Antibody substitutions against BolA

The target is BolA from Gammaproteobacteria, possibly a single domain of it. The site is a largely helical surface with adjoining loops.

Target sequence: MVTTHDIKQWIETGLSESRVISAEGDGHHFEAVVLCPTFEGQTALTRHRLVYNALGSHMQSDIHALSLKTYTPDEYERG

Starting antibody Fv: VH: QVQLQQSGPRLVRPSQTLSLTCAISGDSITSYGSINSWIRQSPSRGLEWLGRTMPFFNGENKYAVSVESRITVNPDTSRNQFTLQLNSVTPEDTALYYCARIPEGNPPKYYFDYWGQGTLVTVSS VL: QSALTQPASVSGSPGQSITISCTGTSSDVGRINKVHWYQQHPDKAPKVLLYEDNKRASGVSSRFSGSKSGNTASLTISGLQAEDQADYHCQSIDSSDVFVFGGGTKLTVL

Here is the predicted structure of the unmutated complex.
């Protein structure tokens, strides 16, 4: 069973300088909030694809659905 | 070698649904970050992106505003395919339809490396 | 949906250089919006020519070059050859994650 801790650890390991500040889910559908300074200047789609790239095969074999909110640290402080 | 093979009818009557299928060989549709799209081409509008699907990503299909009320693009991961359904067609939908794919990549790519052979669909009585 | 603006046609003689423009707005041809170019010969699907403003796809001659300034991307073909006669399309992704193509430019080599 995939846990929210697993999702956090996989993202932070696979995406350098990232932090998962919250992760929620019911075992099938998950939502994570990811901060990364390298998101600066990138669209939401690119940020999401970077996170999904970091998860790699976990997205196919372990995670059914993952919804993301992506911010730079500065964006998160403002909002 | 990655190839996209299209199939579907070439003649559709007005008010019916246009359905096309794009089969992917040499790569998996479940590749993370890949983007699978339908694009059509007509003399009056040039290339026009219609919509995309990204299997396993938020369930987020995205469609062009011009067709969003009539279009569905769905993956069929078990058959390594994705489909176009365009409802309530009119002669204005007559066009050469392409499927196209952006493979996964790091950094992410936003250009279509792979294109199907094209299907000329005529909407006429 | 707005298309990126390209000239409808451009012509040139063998050996000359020509430039095809692709103009949008800050939301689709801006700082973060990379522009890609496709070459399309008659009865063929488009094929990636340049990507990410100025990078050549594999096997593409150095006669093809690209640039972007402000909200305008440019494709330049130097040493024009007969086989360069084709349609050329620019494409970006806008700030709402919608793929946007230009209207296309027909290049005629005289």
């Amino acid at each position: 069973m995939v846990t929210t801790h697993d999702i956090k650890q996989w993202i932070e390991t696979g995406l350098s300088e990232s932090r998962v500040i919250s992760a929620e889910g019911d075992g099938h559908h998950f939502e994570a909030v990811v901060l990364c300074p390298t998101f600066e200047g990138q669209t939401a789609l690119t940020r999401h694809r970077l996170v999904y790239n970091a998860l790699g095969s976990h997205m196919q074999s372990d995670i059914h659905a993952l919804s993301l909110k992506t911010y730079t640290p500065d964006e998160y402080e403002r909002g | 070698q990655v190839q996209l093979q299209q199939s579907g009818p070439r003649l559709v009557r007005p008010s019916q649904t246009l359905s096309l299928t794009c089969a992917i060989s040499g790569d998996s549709i479940t590749s993370y970050g890949s983007i699978n799209s339908w694009i059509r081409q007509s003399p009056s509008r040039g290339l026009e992106w219609l919509g995309r699907t990204m299997p396993f990503f938020n369930g987020e299909n995205k469609y062009a505003v011009s067709v969003e009320s009539r279009i569905t693009v769905n993956p069929d991961t078990s058959r390594n395919q994705f489909t176009l359904q365009l409802n309530s067609v009119t002669p204005e939908d007559t066009a050469l339809y392409y499927c196209a794919r952006i493979p996964e990549g790091n950094p992410p790519k936003y250009y279509f490396d792979y294109w199907g052979q094209g299907t000329l669909v005529t909407v006429s009585s | 949906q707005s298309a990126l603006t390209q000239p409808a046609s451009v012509s040139g003689s063998p050996g000359q250089s020509i430039t095809i423009s692709c103009t949008g707005t800050s939301s689709d041809v801006g700082r973060i919006n990379k522009v890609h170019w496709y070459q399309q010969h008659p009865d063929k699907a488009p094929k990636v020519l340049l990507y990410e403003d100025n990078k050549r796809a594999s096997g593409v001659s150095s006669r093809f070059s690209g640039s972007k300034s402000g909200n305008t991307a440019s494709l330049t073909i130097s040493g024009l050859q007969a086989e360069d006669q084709a349609d050329y399309h620019c494409q970006s992704i806008d700030s709402s994650d919608v793929f946007v193509f230009g209207g296309g430019t027909k290049l005629t080599v005289l």

HC and LC denote the binder's heavy and light chains, each numbered sequentially. The starting interface centres on target L45 and R49, flanked by target T43, T46, L50, Y52, N53, M59 and Q60. Every structure and outcome here is computed, with no measured affinity behind it. Each trial modifies the incumbent, the best design so far, and only improvements are carried forward.

1. Q: Does HC I35->V/N58->S hurt or help binding? A: It is predicted to hurt. In the incumbent, HC I35 rests against target R49 and HC N58 against target S67. Shortening both may loosen the fit, but the variant cannot be placed reliably, so its contacts are unknown.

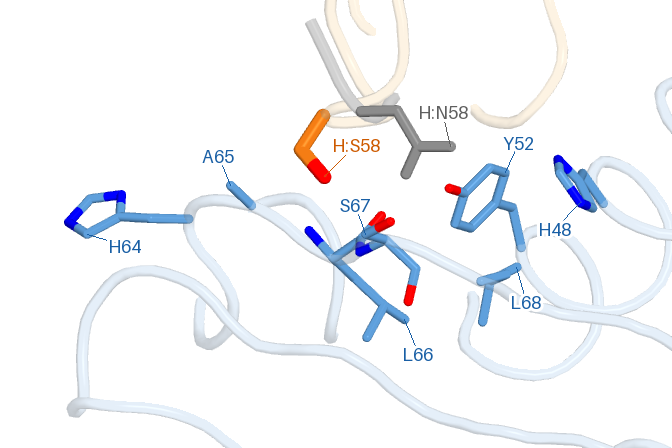
HC N58->S overlaid on the earlier pose near target L66 and S67, with the old side chain gray, the new orange and target residues blue. The close-ups each come from a single predicted structure, whose polar contacts are dashed; a bond that most other predictions lack is treated as absent in the text.

2. Q: How does HC F57->M/LC I32->Y look for binding? A: Unremarkable, with predicted binding about unchanged. Methionine keeps the phenylalanine's contact with target Y52 and adds target H48. Tyrosine settles against target G41, which isoleucine only grazes, and HC F56 reaches target M59. These additions bring no clear net benefit.

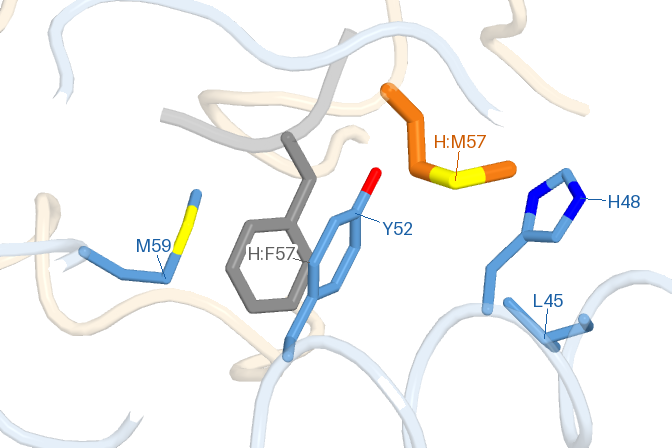
HC F57->M beside target H48 and Y52.

3. Q: True or false: HC G105->L/LC D97->Y would outperform the incumbent. A: False, it is predicted to underperform. The HC G105 backbone hydrogen-bonds to target N53, while LC D97 bonds to target T43 and the backbone of target L45. Bulky replacements could disrupt either anchor, though no dependable pose shows which.

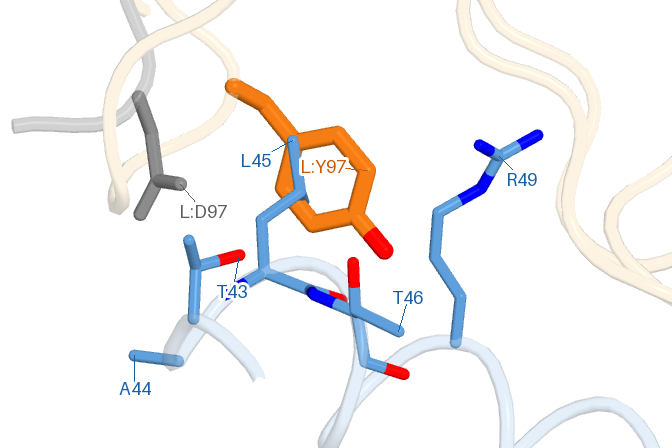
LC D97->Y overlaid on the earlier pose near target T43 and L45.

4. Q: Does HC Y32->V/Y110->D hurt or help? A: It helps predicted binding greatly, and the variant becomes the incumbent. At HC 32, valine gives up tyrosine's hydrogen bond to the target M59 backbone but nestles against target Y52, G56 and Q60. At HC 110, a salt bridge to target R49 replaces packing against target L45 and R49 and a hydrogen bond to target T46. The HC T30 backbone also gains a bond to target Q60. Better fit and charge pairing are both plausible causes, and neither is isolated.

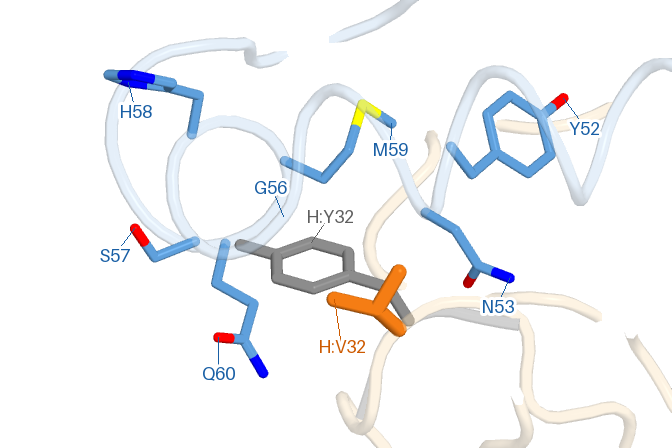
HC Y32->V among target Y52, G56, M59 and Q60.

5. Q: How does HC G33->A look for binding? A: Promising: predicted binding improves, and alanine is kept. The backbone hydrogen bond to target R49 survives, and the residue now also lies against that arginine. The added methyl probably fills a small gap and may steady the loop.

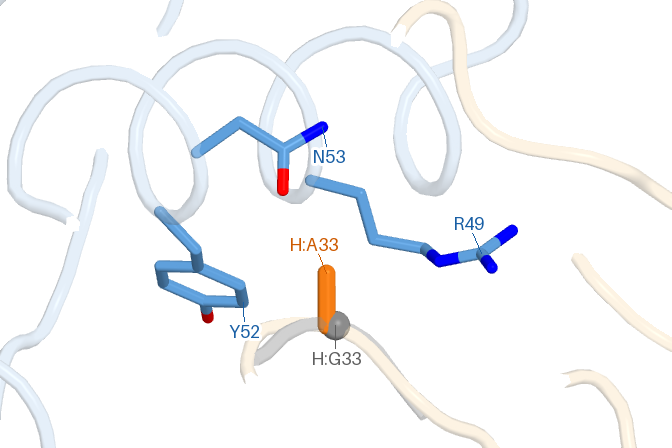
HC G33->A near target R49, Y52 and N53.

6. Q: True or false: LC I32->T would outperform the incumbent. A: False, the two roughly tie in prediction. Isoleucine leans on target G41 in this incumbent, whereas the smaller threonine makes no lasting contact. Shifts elsewhere may balance out: LC D97 gains a hydrogen bond to target T43, and HC R52 meets target L45 as LC F99 leaves it.

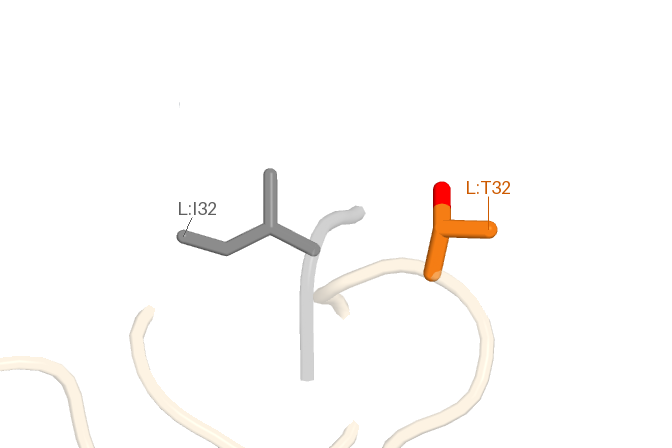
LC I32->T, with the old binder overlaid on the new pose and no target residue close enough to draw.

7. Q: Does HC M54->Y hurt or help? A: It hurts modelled binding. Methionine spans target R49 and Y52, while tyrosine keeps R49 but exchanges Y52 for target L45. A flexible chain seems to suit this space better than a rigid ring.

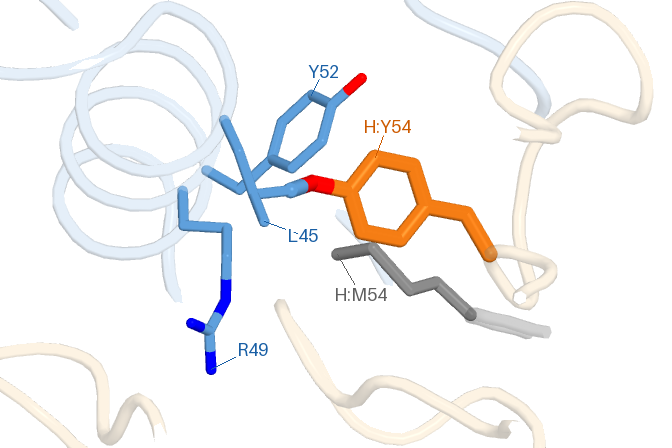
HC M54->Y beside target L45, R49 and Y52.

8. Q: How does HC P103->K/P108->E look for binding? A: Very poor; predicted binding deteriorates sharply. HC 103 loses its faint touch on target R49, and HC 108 moves from target R49 and L50 to target Q42 and T46. HC P107 takes over the vacated surface, but the loop loses contacts with target N53 and the HC D110 salt bridge. Removing two prolines probably reshapes it.

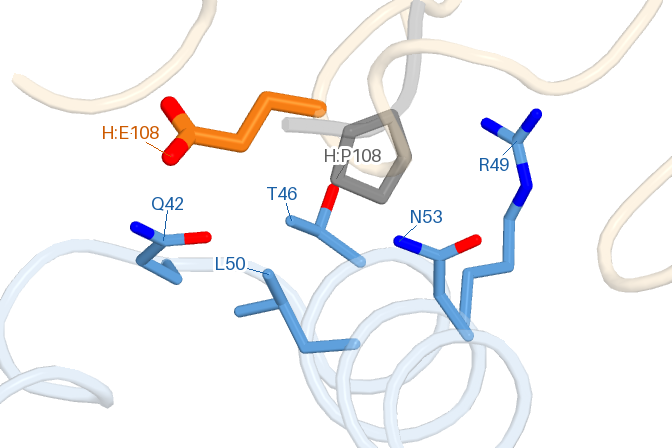
HC P108->E near target Q42, T46, R49 and L50.

9. Q: True or false: HC T30->L/A33->Q would outperform the incumbent. A: False, it is expected to bind far worse. Their backbone bonds to target Q60 and R49 persist. Glutamine even adds a hydrogen bond to target N53, although HC N106 loses its contact there. Crowding is possible, but the contacts do not explain so large a drop.

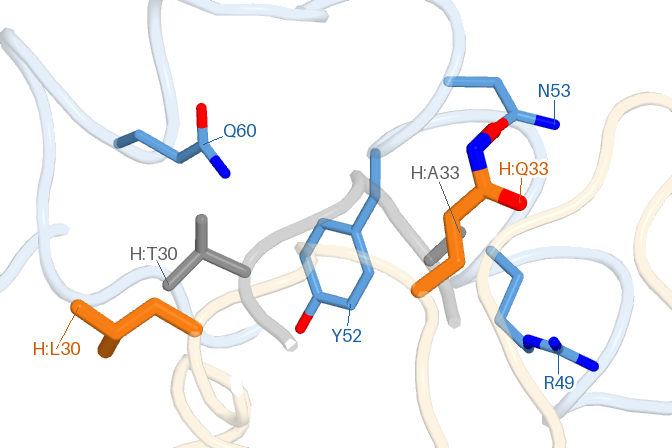
HC T30->L/A33->Q with target R49, N53 and Q60.

10. Q: Does HC I35->D hurt or help? A: It hurts predicted binding severely. Isoleucine sits against target R49, and the aspartate variant has no trustworthy pose. Despite the nearby positive charge, this position appears to need nonpolar bulk, perhaps because stripping water from a carboxylate is costly.

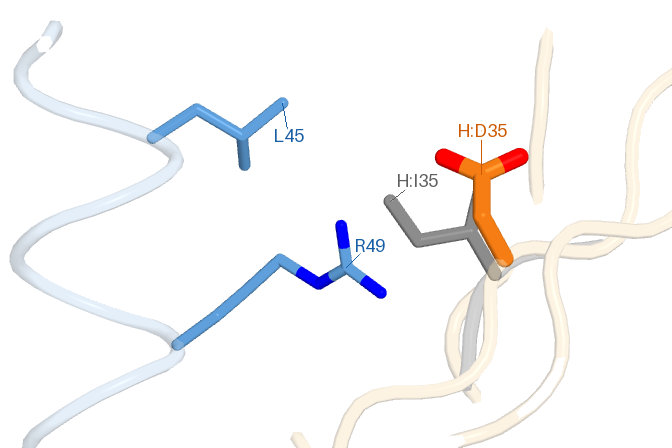
HC I35->D beside target L45 and R49.

11. Q: How does LC I32->Y/I93->L look for binding? A: Promising: computed binding improves, and both substitutions join the incumbent. Tyrosine maintains contact with target G41, while leucine fits against target L45, which isoleucine only brushes. LC D97 gains a hydrogen bond to target T43, and the HC D110 salt bridge disappears. Better hydrophobic cover of target L45 may contribute, though leucine is not tested alone.

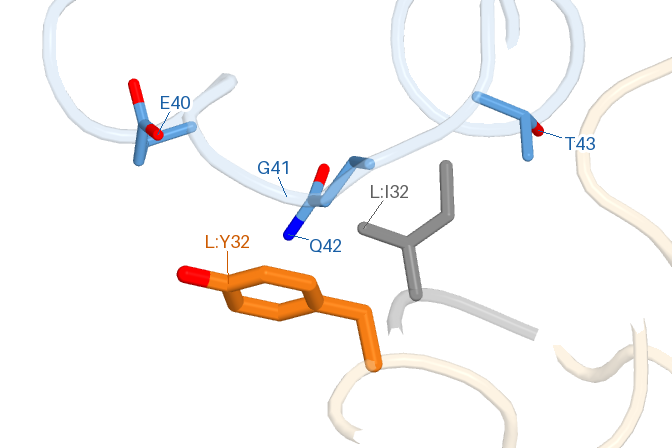
LC I32->Y near target E40 and G41.

12. Q: True or false: HC I102->V/K109->P would outperform the incumbent. A: False, its predicted binding is weaker. HC 102 still just skims target R49, and HC 109 keeps its backbone bond to that arginine. HC P103 adds another, while HC M54 loses target Y52. These small shifts leave the cause unclear.

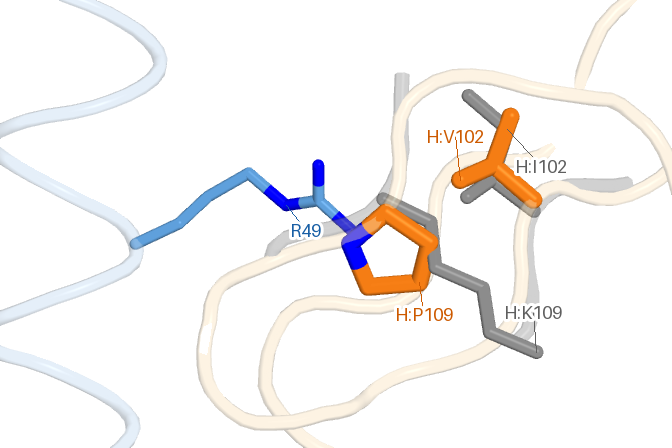
HC I102->V/K109->P around target R49.

13. Q: Does HC P108->D hurt or help? A: It hurts modelled binding badly. Proline lies snugly on target R49 and L50, whereas aspartate hardly reaches target Q42, T46 and R49. HC P107 moves onto target R49 and HC N106 leaves target N53, echoing trial 8. Proline's rigidity and nonpolar ring apparently serve better here than a negative charge.

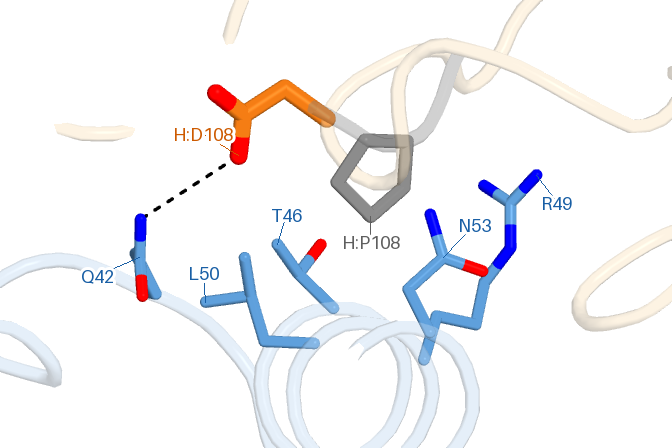
HC P108->D near target T46, R49, L50 and N53.

14. Q: How does HC F56->Y/F57->M look for binding? A: Unremarkable, with expected binding much the same. Tyrosine firms up glancing contacts with target M59 and Q60, and methionine replaces phenylalanine against target Y52. Both positions seem tolerant, although opposing effects could cancel.

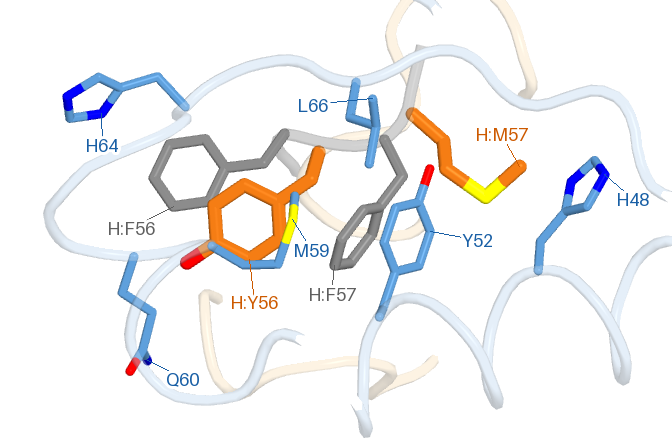
HC F56->Y/F57->M with target Y52, M59 and Q60.

15. Q: True or false: HC T30->V/LC D97->I would outperform the incumbent. A: False, it is predicted to fall far short. No reliable pose emerges. HC T30 binds target Q60 through its backbone, which valine could preserve, but isoleucine's side chain cannot reproduce the LC D97 hydrogen bonds to target T43 and L45. As in trial 3, losing aspartate is a plausible but unisolated cause.

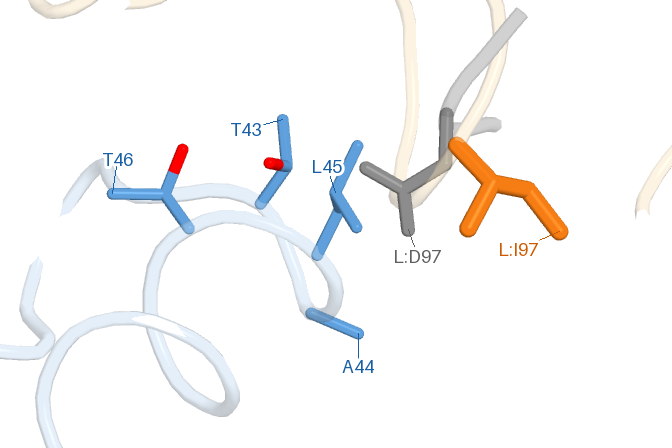
LC D97->I near target T43, A44 and L45.

16. Q: Does HC S31->T/F56->L/N58->S hurt or help? A: It helps predicted binding, and all three are kept. HC 31 stays at the fringe of target Q60, leucine turns phenylalanine's light touches into firmer contact with Q60, and HC 58 loses its slight contact with target L66. HC E60 now meets target L45 and Y52, while HC I35 leaves L45. Smaller side chains may let the loop settle closer. HC N58->S also occurs in trial 1, so these grouped outcomes do not establish its own effect.

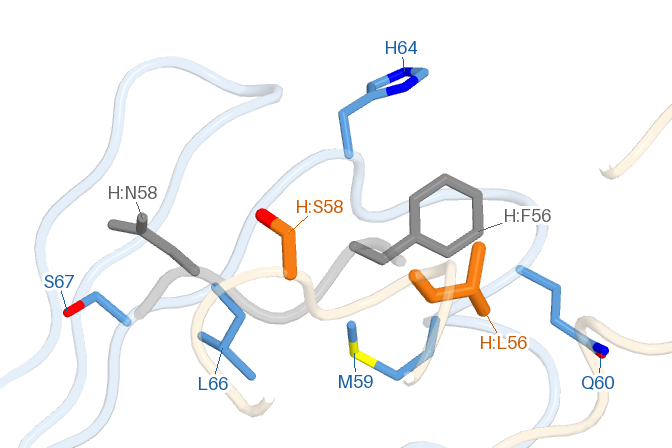
HC F56->L/N58->S near target M59, Q60 and L66.

17. Q: How does HC V32->Y/R52->N look for binding? A: Poor; predicted binding deteriorates. Tyrosine contacts target G56 in place of valine's partners, target Y52 and Q60. HC 52 loses its marginal contact with target L45, and HC E60 also parts from that leucine. This fits a preference for valine suggested by trial 4, though both trials include a second substitution.

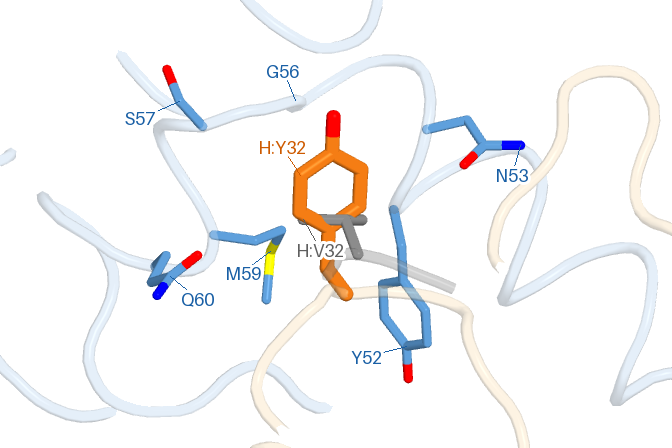
HC V32->Y among target Y52, G56 and Q60.

The best design overall comes from trial 16. It carries HC S31->T/Y32->V/G33->A/F56->L/N58->S/Y110->D and LC I32->Y/I93->L. It is predicted to bind far better than the start, with a confidently modelled interface.

Final sequence: VH: QVQLQQSGPRLVRPSQTLSLTCAISGDSITTVASINSWIRQSPSRGLEWLGRTMPLFSGENKYAVSVESRITVNPDTSRNQFTLQLNSVTPEDTALYYCARIPEGNPPKDYFDYWGQGTLVTVSS VL: QSALTQPASVSGSPGQSITISCTGTSSDVGRYNKVHWYQQHPDKAPKVLLYEDNKRASGVSSRFSGSKSGNTASLTISGLQAEDQADYHCQSLDSSDVFVFGGGTKLTVL

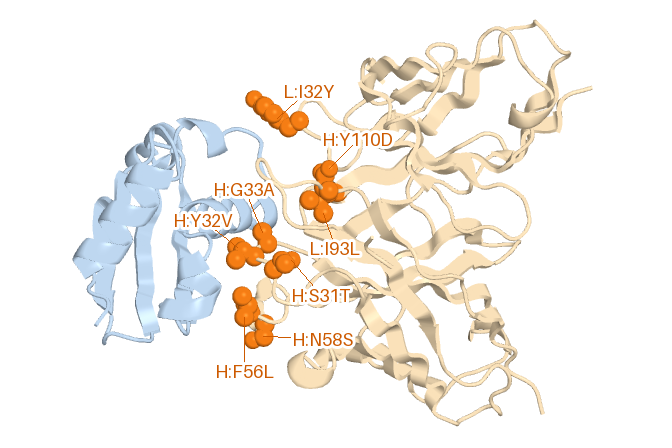
The final complex, with the target pale blue, the binder pale orange and side chains that differ from the start as orange spheres.

The predictions favor surrounding target R49 with nonpolar side chains and backbone hydrogen bonds. Single substitutions support small alanine at HC 33, isoleucine at HC 35, flexible methionine at HC 54 and proline at HC 108, while the HC A33 and K109 backbones supply the bonds. HC D110 is retained, but its salt bridge is absent from the final interface.

Around that centre, the favored design holds target T43 and L45 with a hydrogen-bonding aspartate at LC 97 and covers L45 with leucine at LC 93. Compact HC V32 meets target Y52 and Q60, HC E60 hydrogen-bonds to target H48 and Y52, and HC G105 and N106 engage target N53. LC 32, HC 56 and HC 57 appear more permissive.

The predictions disfavor acids at HC 35 or 108, despite the neighbouring arginine, and tyrosine at HC 54. Paired substitutions also caution, less conclusively, against bulky residues at HC 32, 33 or 105 and against replacing LC D97.